# Reshaping a nanobody against a COX assembly mitochondrial protein

The binder covers a mostly helical surface on a COX assembly mitochondrial protein from Endopterygota. Here a tryptophan, phenylalanines and an alanine form a hydrophobic patch bordered by charged and polar side chains.

Target sequence: MSLEQQPAVDPHNPHGLGDPNDTRLRKVEREVLIPKIMRDRAKTEFCSKEVADFQECCKASSILMVATCRKQNSALKECLTQWYQNEAFKEECKQIYLQERADYRSTGIPKKHRLEKL

Starting nanobody: QVQLQESGGGLVQPGSSLRLSCAASGFYIELYGMHWVRQAPGKGPEWVSIIGYNDGKTNYATSVKGRFSISRDNPSKTLYLQMNSLRPEDSAVYYCARSKGPNRDLSEGNIYIAYRGQGTQVTVSS

Predicted starting complex, target first:
């Protein structure tokens, strides 16, 4: 009888890190990791103007930024909320996470030790 | 990961119609402003049209307004350019393009081509 758990390659678990093609999500992935991607992308890519406007106002105010920059803060909150509720945005962020996880499971190399380009 | 592939070009007579397609992968096209840009031999790139994210607002270069129509099908991730009443001066390589982020300004004066495909040739001659 051969040792079936020692093939040279297991295409469904090549590094013991999970199946690269599995799309199921754990609770921490749904509730912490993907929302972090959503927050980061919304601020840097989708609401960058509103972030910049708020930051510029905060520099000029220096003391009670939220009180003096209320318009800019509200515009930022509204922009972020719009994207957090957008189904295509949520799905795109989920797919970004799944691709990063699939890459990790396929290569065994964590994202922090790989060059990332776009 | 972001990929765009144009198709549907060809050799046609003046007055003819063509529909160009652009297959997108690696992103959701409804989140971005999507553009058509063309480049004729020996000339620089010319912006043709935009469809804006989310609300689908469209705009066109003056040279094609009334003859060309941009549209997209979000489930199939496909952008289209319907070109009617084609003229010899429309001959060019046509590229579909995506802006770097969501484009909420439909300004034709600022073309930010972060990603584009390899193009499809349109030749209009008698």
């Amino acid at each position: 009888m051969s040792l079936e758990q020692q093939p040279a390659v297991d295409p469904h678990n090549p590094h013991g890190l999970g199946d690269p093609n599995d799309t199921r999500l754990r609770k921490v992935e749904r509730e912490v990791l993907i929302p972090k991607i959503m927050r980061d992308r919304a601020k840097t890519e989708f609401c960058s103007k509103e972030v910049a406007d708020f930051q510029e106002c905060c520099k000029a105010s220096s003391i009670l930024m939220v009180a003096t920059c209320r318009k800019q803060n509200s515009a930022l909150k509204e922009c972020l909320t719009q994207w957090y509720q957008n189904e295509a945005f949520k799905e795109e962020c989920k797919q970004i996470y799944l691709q990063e996880r699939a890459d990790y499971r396929s290569t065994g190399i964590p994202k922090k030790h790989r060059l990332e380009k776009l | 990961q972001v990929q765009l592939q144009e198709s549907g070009g060809g050799l046609v007579q003046p007055g003819s119609s063509l529909r160009l397609s652009c297959a997108a992968s690696g992103f959701y096209i409804e989140l971005y402003g999507m553009h058509w840009v063309r480049q004729a031999p020996g000339k620089g790139p010319e912006w043709v049209s935009i469809i804006g994210y989310n609300d689908g607002k469209t705009n066109y270069a003056t040279s094609v307004k009334g003859r060309f129509s941009i549209s997209r099908d979000n489930p199939s991730k496909t952008l289209y350019l319907q070109m009617n009443s084609l003229r010899p001066e429309d001959s060019a390589v046509y590229y579909c393009a995506r802006s770097k982020g969501p484009n909420r300004d439909l300004s034709e004066g600022n073309i930010y081509i972060a990603y584009r495909g390899q193009g499809t040739q349109v030749t209009v001659s008698s």

All structures and outcomes here are computed predictions, not measurements. Numbering runs sequentially along each chain, without an antibody scheme, and residues belong to the binder unless marked as the target's. Each mutant is made from the template, the best design so far, and compared with it.

## Mutant 1

Q: Would the p.Tyr53Glu, p.Pro102Glu mutant be preferred over the template for engaging the target?

A: No, the template is predicted to bind far better. Its Tyr53, in CDR2, hydrogen-bonds to target Gln82 and rests on target Trp83, while Pro102, in CDR3, lies against target Phe46 and Trp83. The mutant cannot be placed reliably, perhaps because carboxylates suit this aromatic surface poorly.

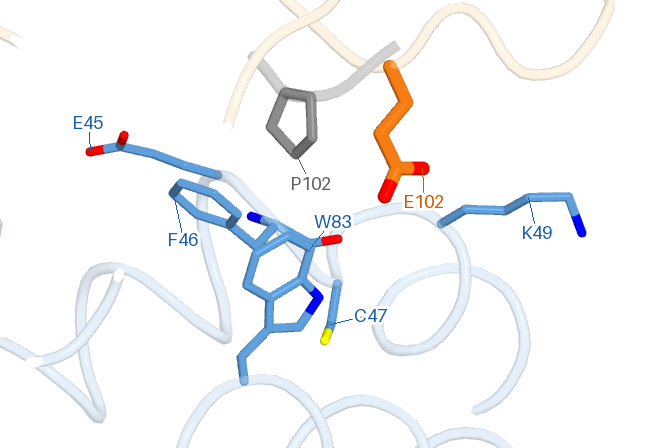
The change p.Pro102Glu on the template's pose, with the old side chain gray, the new one orange, and target residues, including Phe46 and Trp83, blue. Here and below, any dashes link polar atoms that lie close in one sampled model; only those that persist from model to model count as bonds in the text.

## Mutant 2

Q: How do p.Tyr28Arg and p.Pro102Met affect affinity?

A: Predicted affinity decreases sharply. Tyr28, in CDR1, lies across target Ala88, Glu91 and Glu92, and its backbone hydrogen-bonds to the last. Arginine might seem suited to those acids, but paired with a longer side chain at 102 it yields no dependable binding geometry.

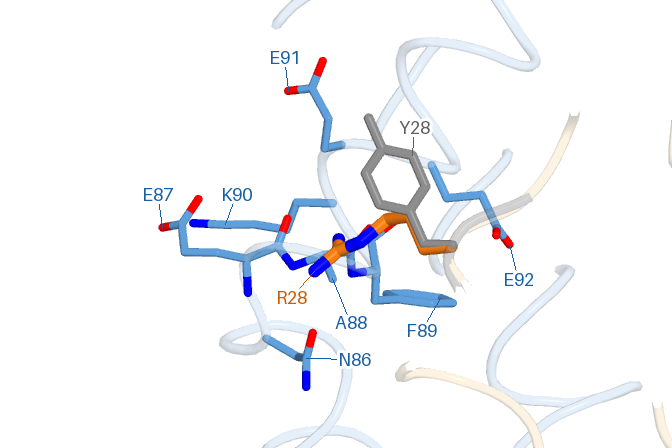
The change p.Tyr28Arg on the template's pose, beside target Ala88, Glu91 and Glu92.

## Mutant 3

Q: Are p.Leu31Gln, p.Tyr32Lys and p.Tyr53Trp deleterious to binding?

A: Yes, they are predicted to be deleterious. In CDR1, Leu31 nestles against target Trp83, Ala88, Phe89 and Glu92. Tyr32 touches target Phe46 and hydrogen-bonds to target Arg41 and Glu92. The mutant's placement is uncertain, but a polar amide and a flexible amine plausibly make poor substitutes.

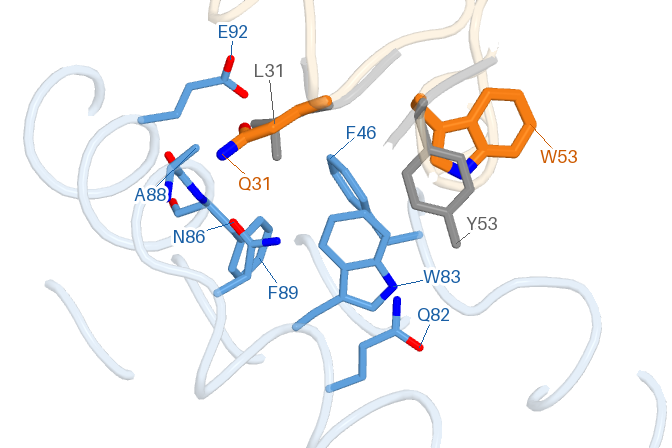
The changes p.Leu31Gln and p.Tyr53Trp on the template's pose, beside target Gln82, Trp83 and Phe89.

## Mutant 4

Q: Would you expect p.Tyr32Trp, p.Tyr53Asp and p.Arg104His to help engagement?

A: No, they are expected to hinder it greatly. Arg104, in CDR3, forms a salt bridge with target Glu50 that histidine is unlikely to keep. Tryptophan lacks Tyr32's hydroxyl, and aspartate lacks Tyr53's ring. No convincing complex emerges, and the effects cannot be separated.

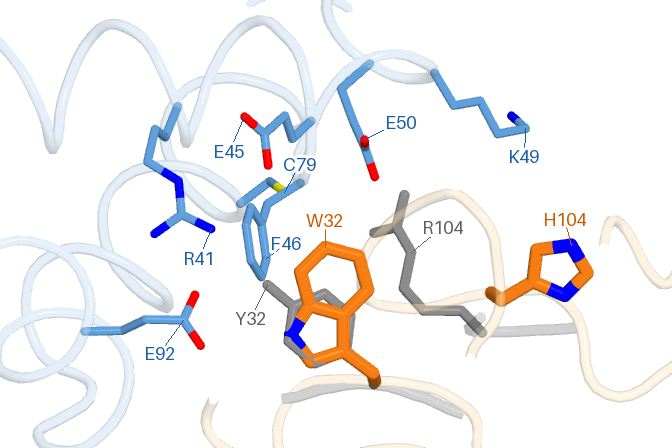
The changes p.Tyr32Trp and p.Arg104His on the template's pose, beside target Arg41, Glu50 and Glu92.

## Mutant 5

Q: With p.Tyr28Phe, p.Leu31Pro and p.Tyr32His, does the nanobody bind more tightly or more loosely than the template?

A: Far more loosely, by prediction. These changes rework the CDR1 stretch facing target Ala88 and Glu92, leaving no trustworthy pose. Proline may distort the loop, and histidine may not reach tyrosine's hydrogen-bond partners.

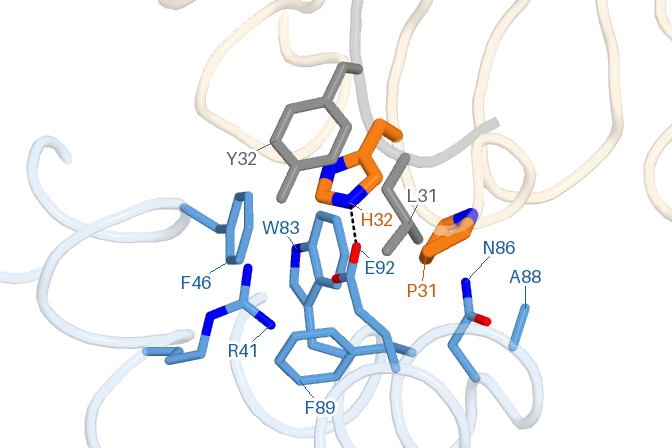
The changes p.Leu31Pro and p.Tyr32His, with target Arg41, Trp83 and Glu92.

## Mutant 6

Q: Would p.Tyr28Asn, p.Tyr53Phe and p.Pro102Asn hurt the binder's grip?

A: Yes, modelled binding weakens greatly. The new contacts are unresolved. Asparagines offer less nonpolar surface to target Ala88, Phe46 and Trp83, which may matter more than removing Tyr53's hydroxyl.

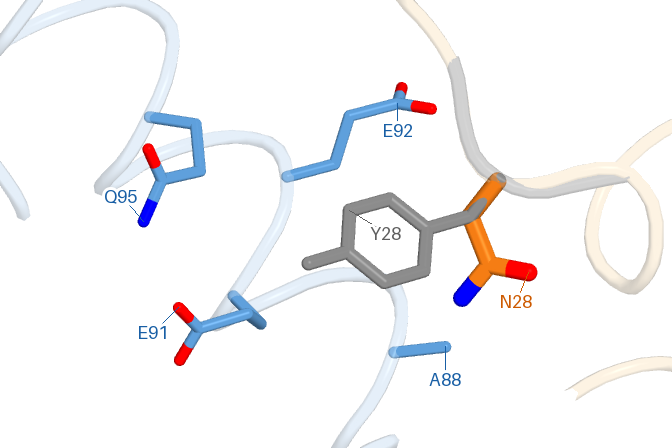
The change p.Tyr28Asn on the template's pose, beside target Ala88, Glu91 and Glu92.

## Mutant 7

Q: Would the p.Leu31Met, p.Tyr32Ile, p.Gly101Tyr mutant be preferred over the template?

A: No, predictions strongly favor the template. Gly101 only grazes target Glu45, so tyrosine adds considerable bulk there. Methionine keeps position 31 hydrophobic, but isoleucine cannot supply Tyr32's side-chain hydrogen bonds. Without a reliable pose, any of these could be responsible.

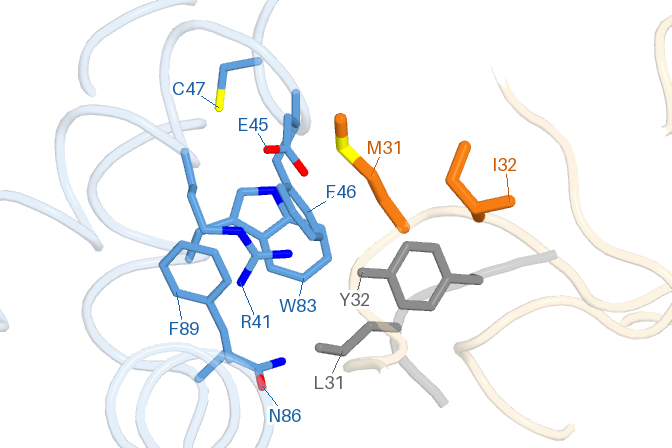
The changes p.Leu31Met and p.Tyr32Ile on the template's pose, beside target Arg41, Phe46 and Trp83.

## Mutant 8

Q: What do p.Asn103Thr and p.Gly109Ser do to affinity?

A: Computed affinity decreases. Neither CDR3 position touches the target consistently, before or after, yet Tyr32 loses its packing against target Phe46. An indirect effect through loop shape is possible.

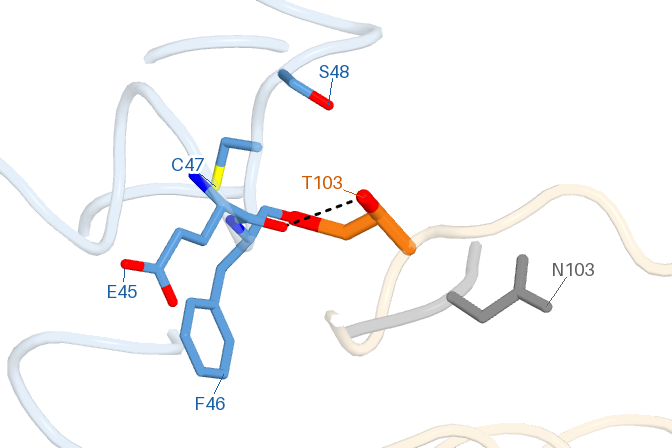
The change p.Asn103Thr, with the template overlaid on the mutant's pose, near target Glu45 and Phe46.

## Mutant 9

Q: Is combining p.Tyr28Ser, p.Leu31Tyr and p.Gly101Ser deleterious?

A: Yes, severely so in the prediction. The mutant finds no well-defined position. Serine at 28 gives up the ring lying along the target helix, while tyrosine at 31 may be too bulky beside target Trp83 and Phe89.

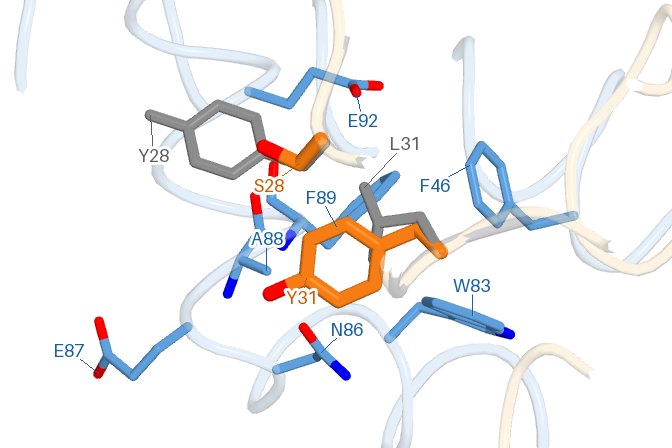
The changes p.Leu31Tyr and p.Tyr28Ser on the template's pose, beside target Trp83, Ala88 and Phe89.

## Mutant 10

Q: Should p.Pro102Phe and p.Arg104Leu help the binder engage?

A: No, they are predicted to hinder it badly. Leucine cannot form the salt bridge to target Glu50, and phenylalanine may crowd target Phe46 and Trp83 where compact proline fits. The modelled complex is too uncertain to confirm crowding.

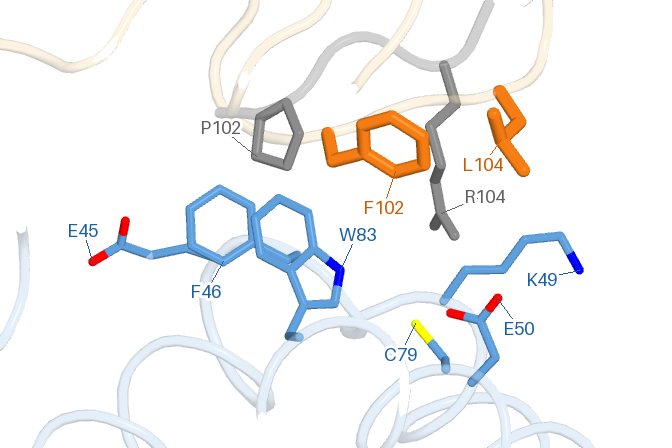
The changes p.Pro102Phe and p.Arg104Leu, with target Phe46, Glu50 and Trp83.

## Mutant 11

Q: Do p.Tyr28Phe, p.Tyr53His and p.Arg104Gly make binding tighter or looser?

A: Neither; predicted binding is about the same, and the template stays. Phe28 keeps tyrosine's packing and its backbone hydrogen bond to target Glu92. His53 still rests on target Trp83 but loses the bond to target Gln82, and Gly104 gives up the salt bridge. Those lost interactions appear dispensable, although the changes could offset one another.

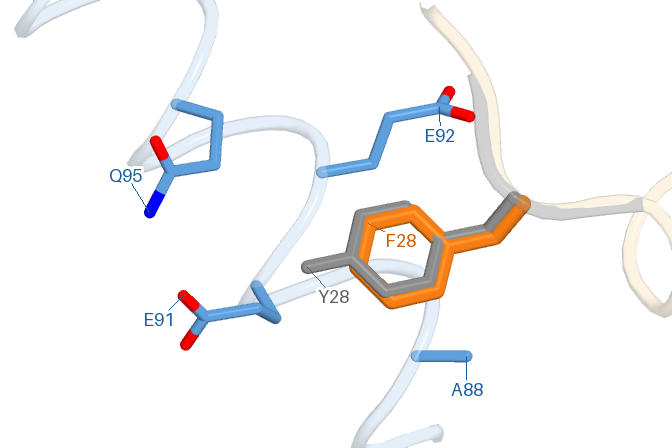
The change p.Tyr28Phe, with target Ala88, Glu91, Glu92 and Gln95.

## Mutant 12

Q: Would p.Leu31His, p.Tyr32Ser and p.Tyr115Val hurt the binder's hold?

A: Yes, predicted binding is much weaker. No credible arrangement emerges. Tyr115, in CDR3, has no lasting target contact, so the likelier causes are polar histidine on the hydrophobic patch and a serine too short to reach target Arg41 and Glu92.

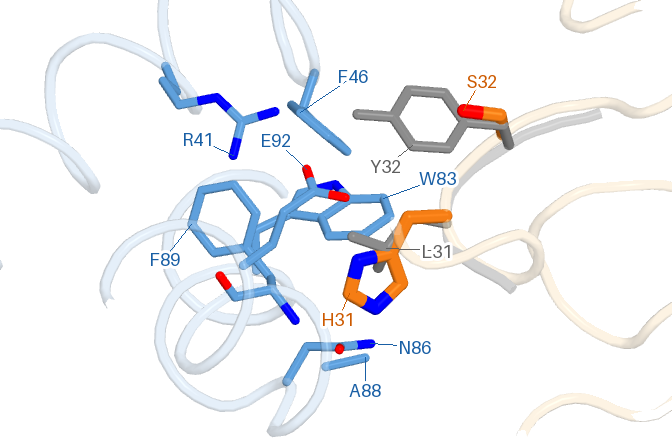
The changes p.Leu31His and p.Tyr32Ser on the template's pose, beside target Arg41, Phe89 and Glu92.

## Mutant 13

Q: Would the p.Leu31Ile, p.Pro102Gly mutant be preferred over the template?

A: Yes, it is predicted to bind better and becomes the template. Ile31 keeps leucine's contacts with target Trp83, Ala88 and Phe89, and trades target Glu92 for target Phe46. Gly102 only brushes the rings that proline pressed against. Isoleucine's branching may fit the patch better, with glycine making room, but neither change can be credited alone.

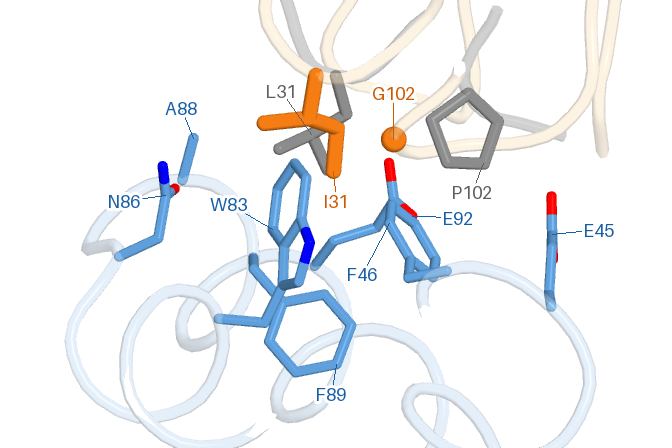
The changes p.Leu31Ile and p.Pro102Gly, with target Phe46, Trp83 and Phe89.

## Mutant 14

Q: How does affinity respond to p.Tyr53Pro, p.Glu108Pro and p.Ile111Ala?

A: Predicted affinity increases, and all three changes join the template. Tyr53 leans on target Trp83 beforehand, whereas Pro53 makes no persistent contact. Its neighbor Asn54, however, gains a hydrogen bond to Asn86 in a target loop. Proline may reshape CDR2 to allow this, though CDR3 positions 108 and 111, without stable target contacts before or after, could contribute indirectly.

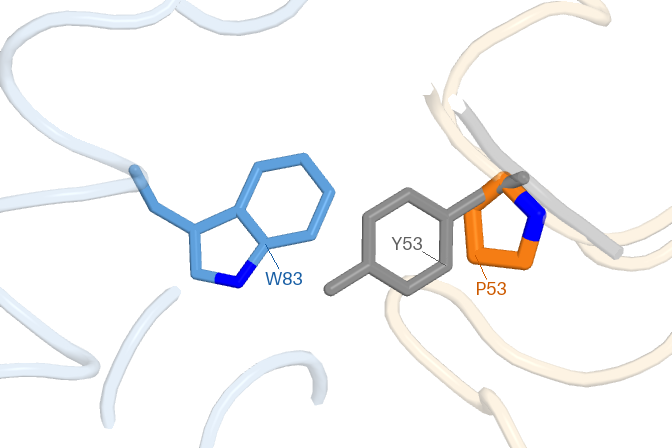
The change p.Tyr53Pro, with target Trp83.

## Mutant 15

Q: Does the p.Phe27Ile, p.Tyr28Phe, p.Ile31Thr mutant bind more tightly or more loosely than the template?

A: Far more loosely in the model, so the template stays. The mutant has no reliable pose. Phe27 only skims target Glu92 but may support CDR1, and Phe28 is tolerated in mutant 11. Threonine at 31 is a plausible cause, since it branches like isoleucine but brings a hydroxyl to the hydrophobic patch.

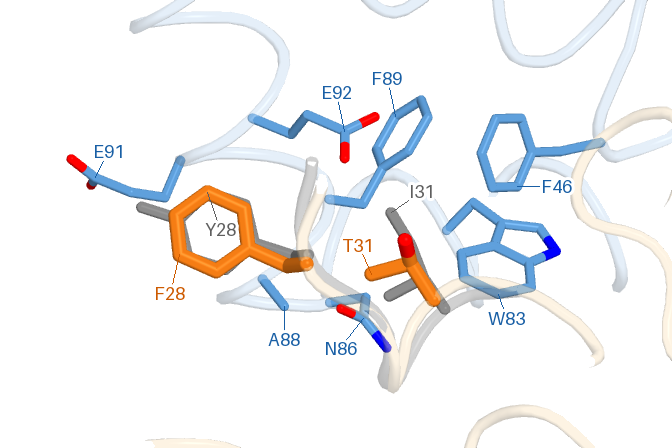
The changes p.Ile31Thr and p.Tyr28Phe on the template's pose, beside target Phe46, Trp83 and Glu92.

## What the target wants

The best design is mutant 14, carrying p.Leu31Ile, p.Tyr53Pro, p.Pro102Gly, p.Glu108Pro and p.Ile111Ala. It is predicted to bind far better than the start, with moderate confidence in its interface.

Final sequence: QVQLQESGGGLVQPGSSLRLSCAASGFYIEIYGMHWVRQAPGKGPEWVSIIGPNDGKTNYATSVKGRFSISRDNPSKTLYLQMNSLRPEDSAVYYCARSKGGNRDLSPGNAYIAYRGQGTQVTVSS

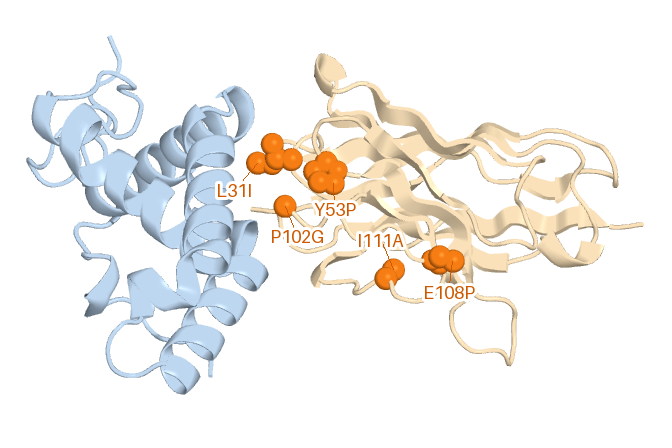
The final complex, with the target pale blue, the binder pale orange and side chains differing from the start as orange spheres.

The predictions favor an interface carried by CDR1. Position 28 suits an aromatic ring along target Ala88, Glu91 and Glu92, with Glu30 also against target Ala88. Position 31 suits a branched hydrocarbon, with isoleucine reaching target Phe46, Trp83, Ala88 and Phe89. Position 32 suits tyrosine, which combines packing with hydrogen bonds to target Arg41 and Glu92.

Around this core, Asn54 hydrogen-bonds to target Asn86, and the Gly101 backbone to target Glu45. The starting contacts of Tyr53 and Arg104 appear optional.

The predictions argue against replacing Tyr32 or Gly101, putting polar or aromatic residues at 31, or going larger than proline at 102. Every mutant combines changes, so these preferences for single positions remain inferences.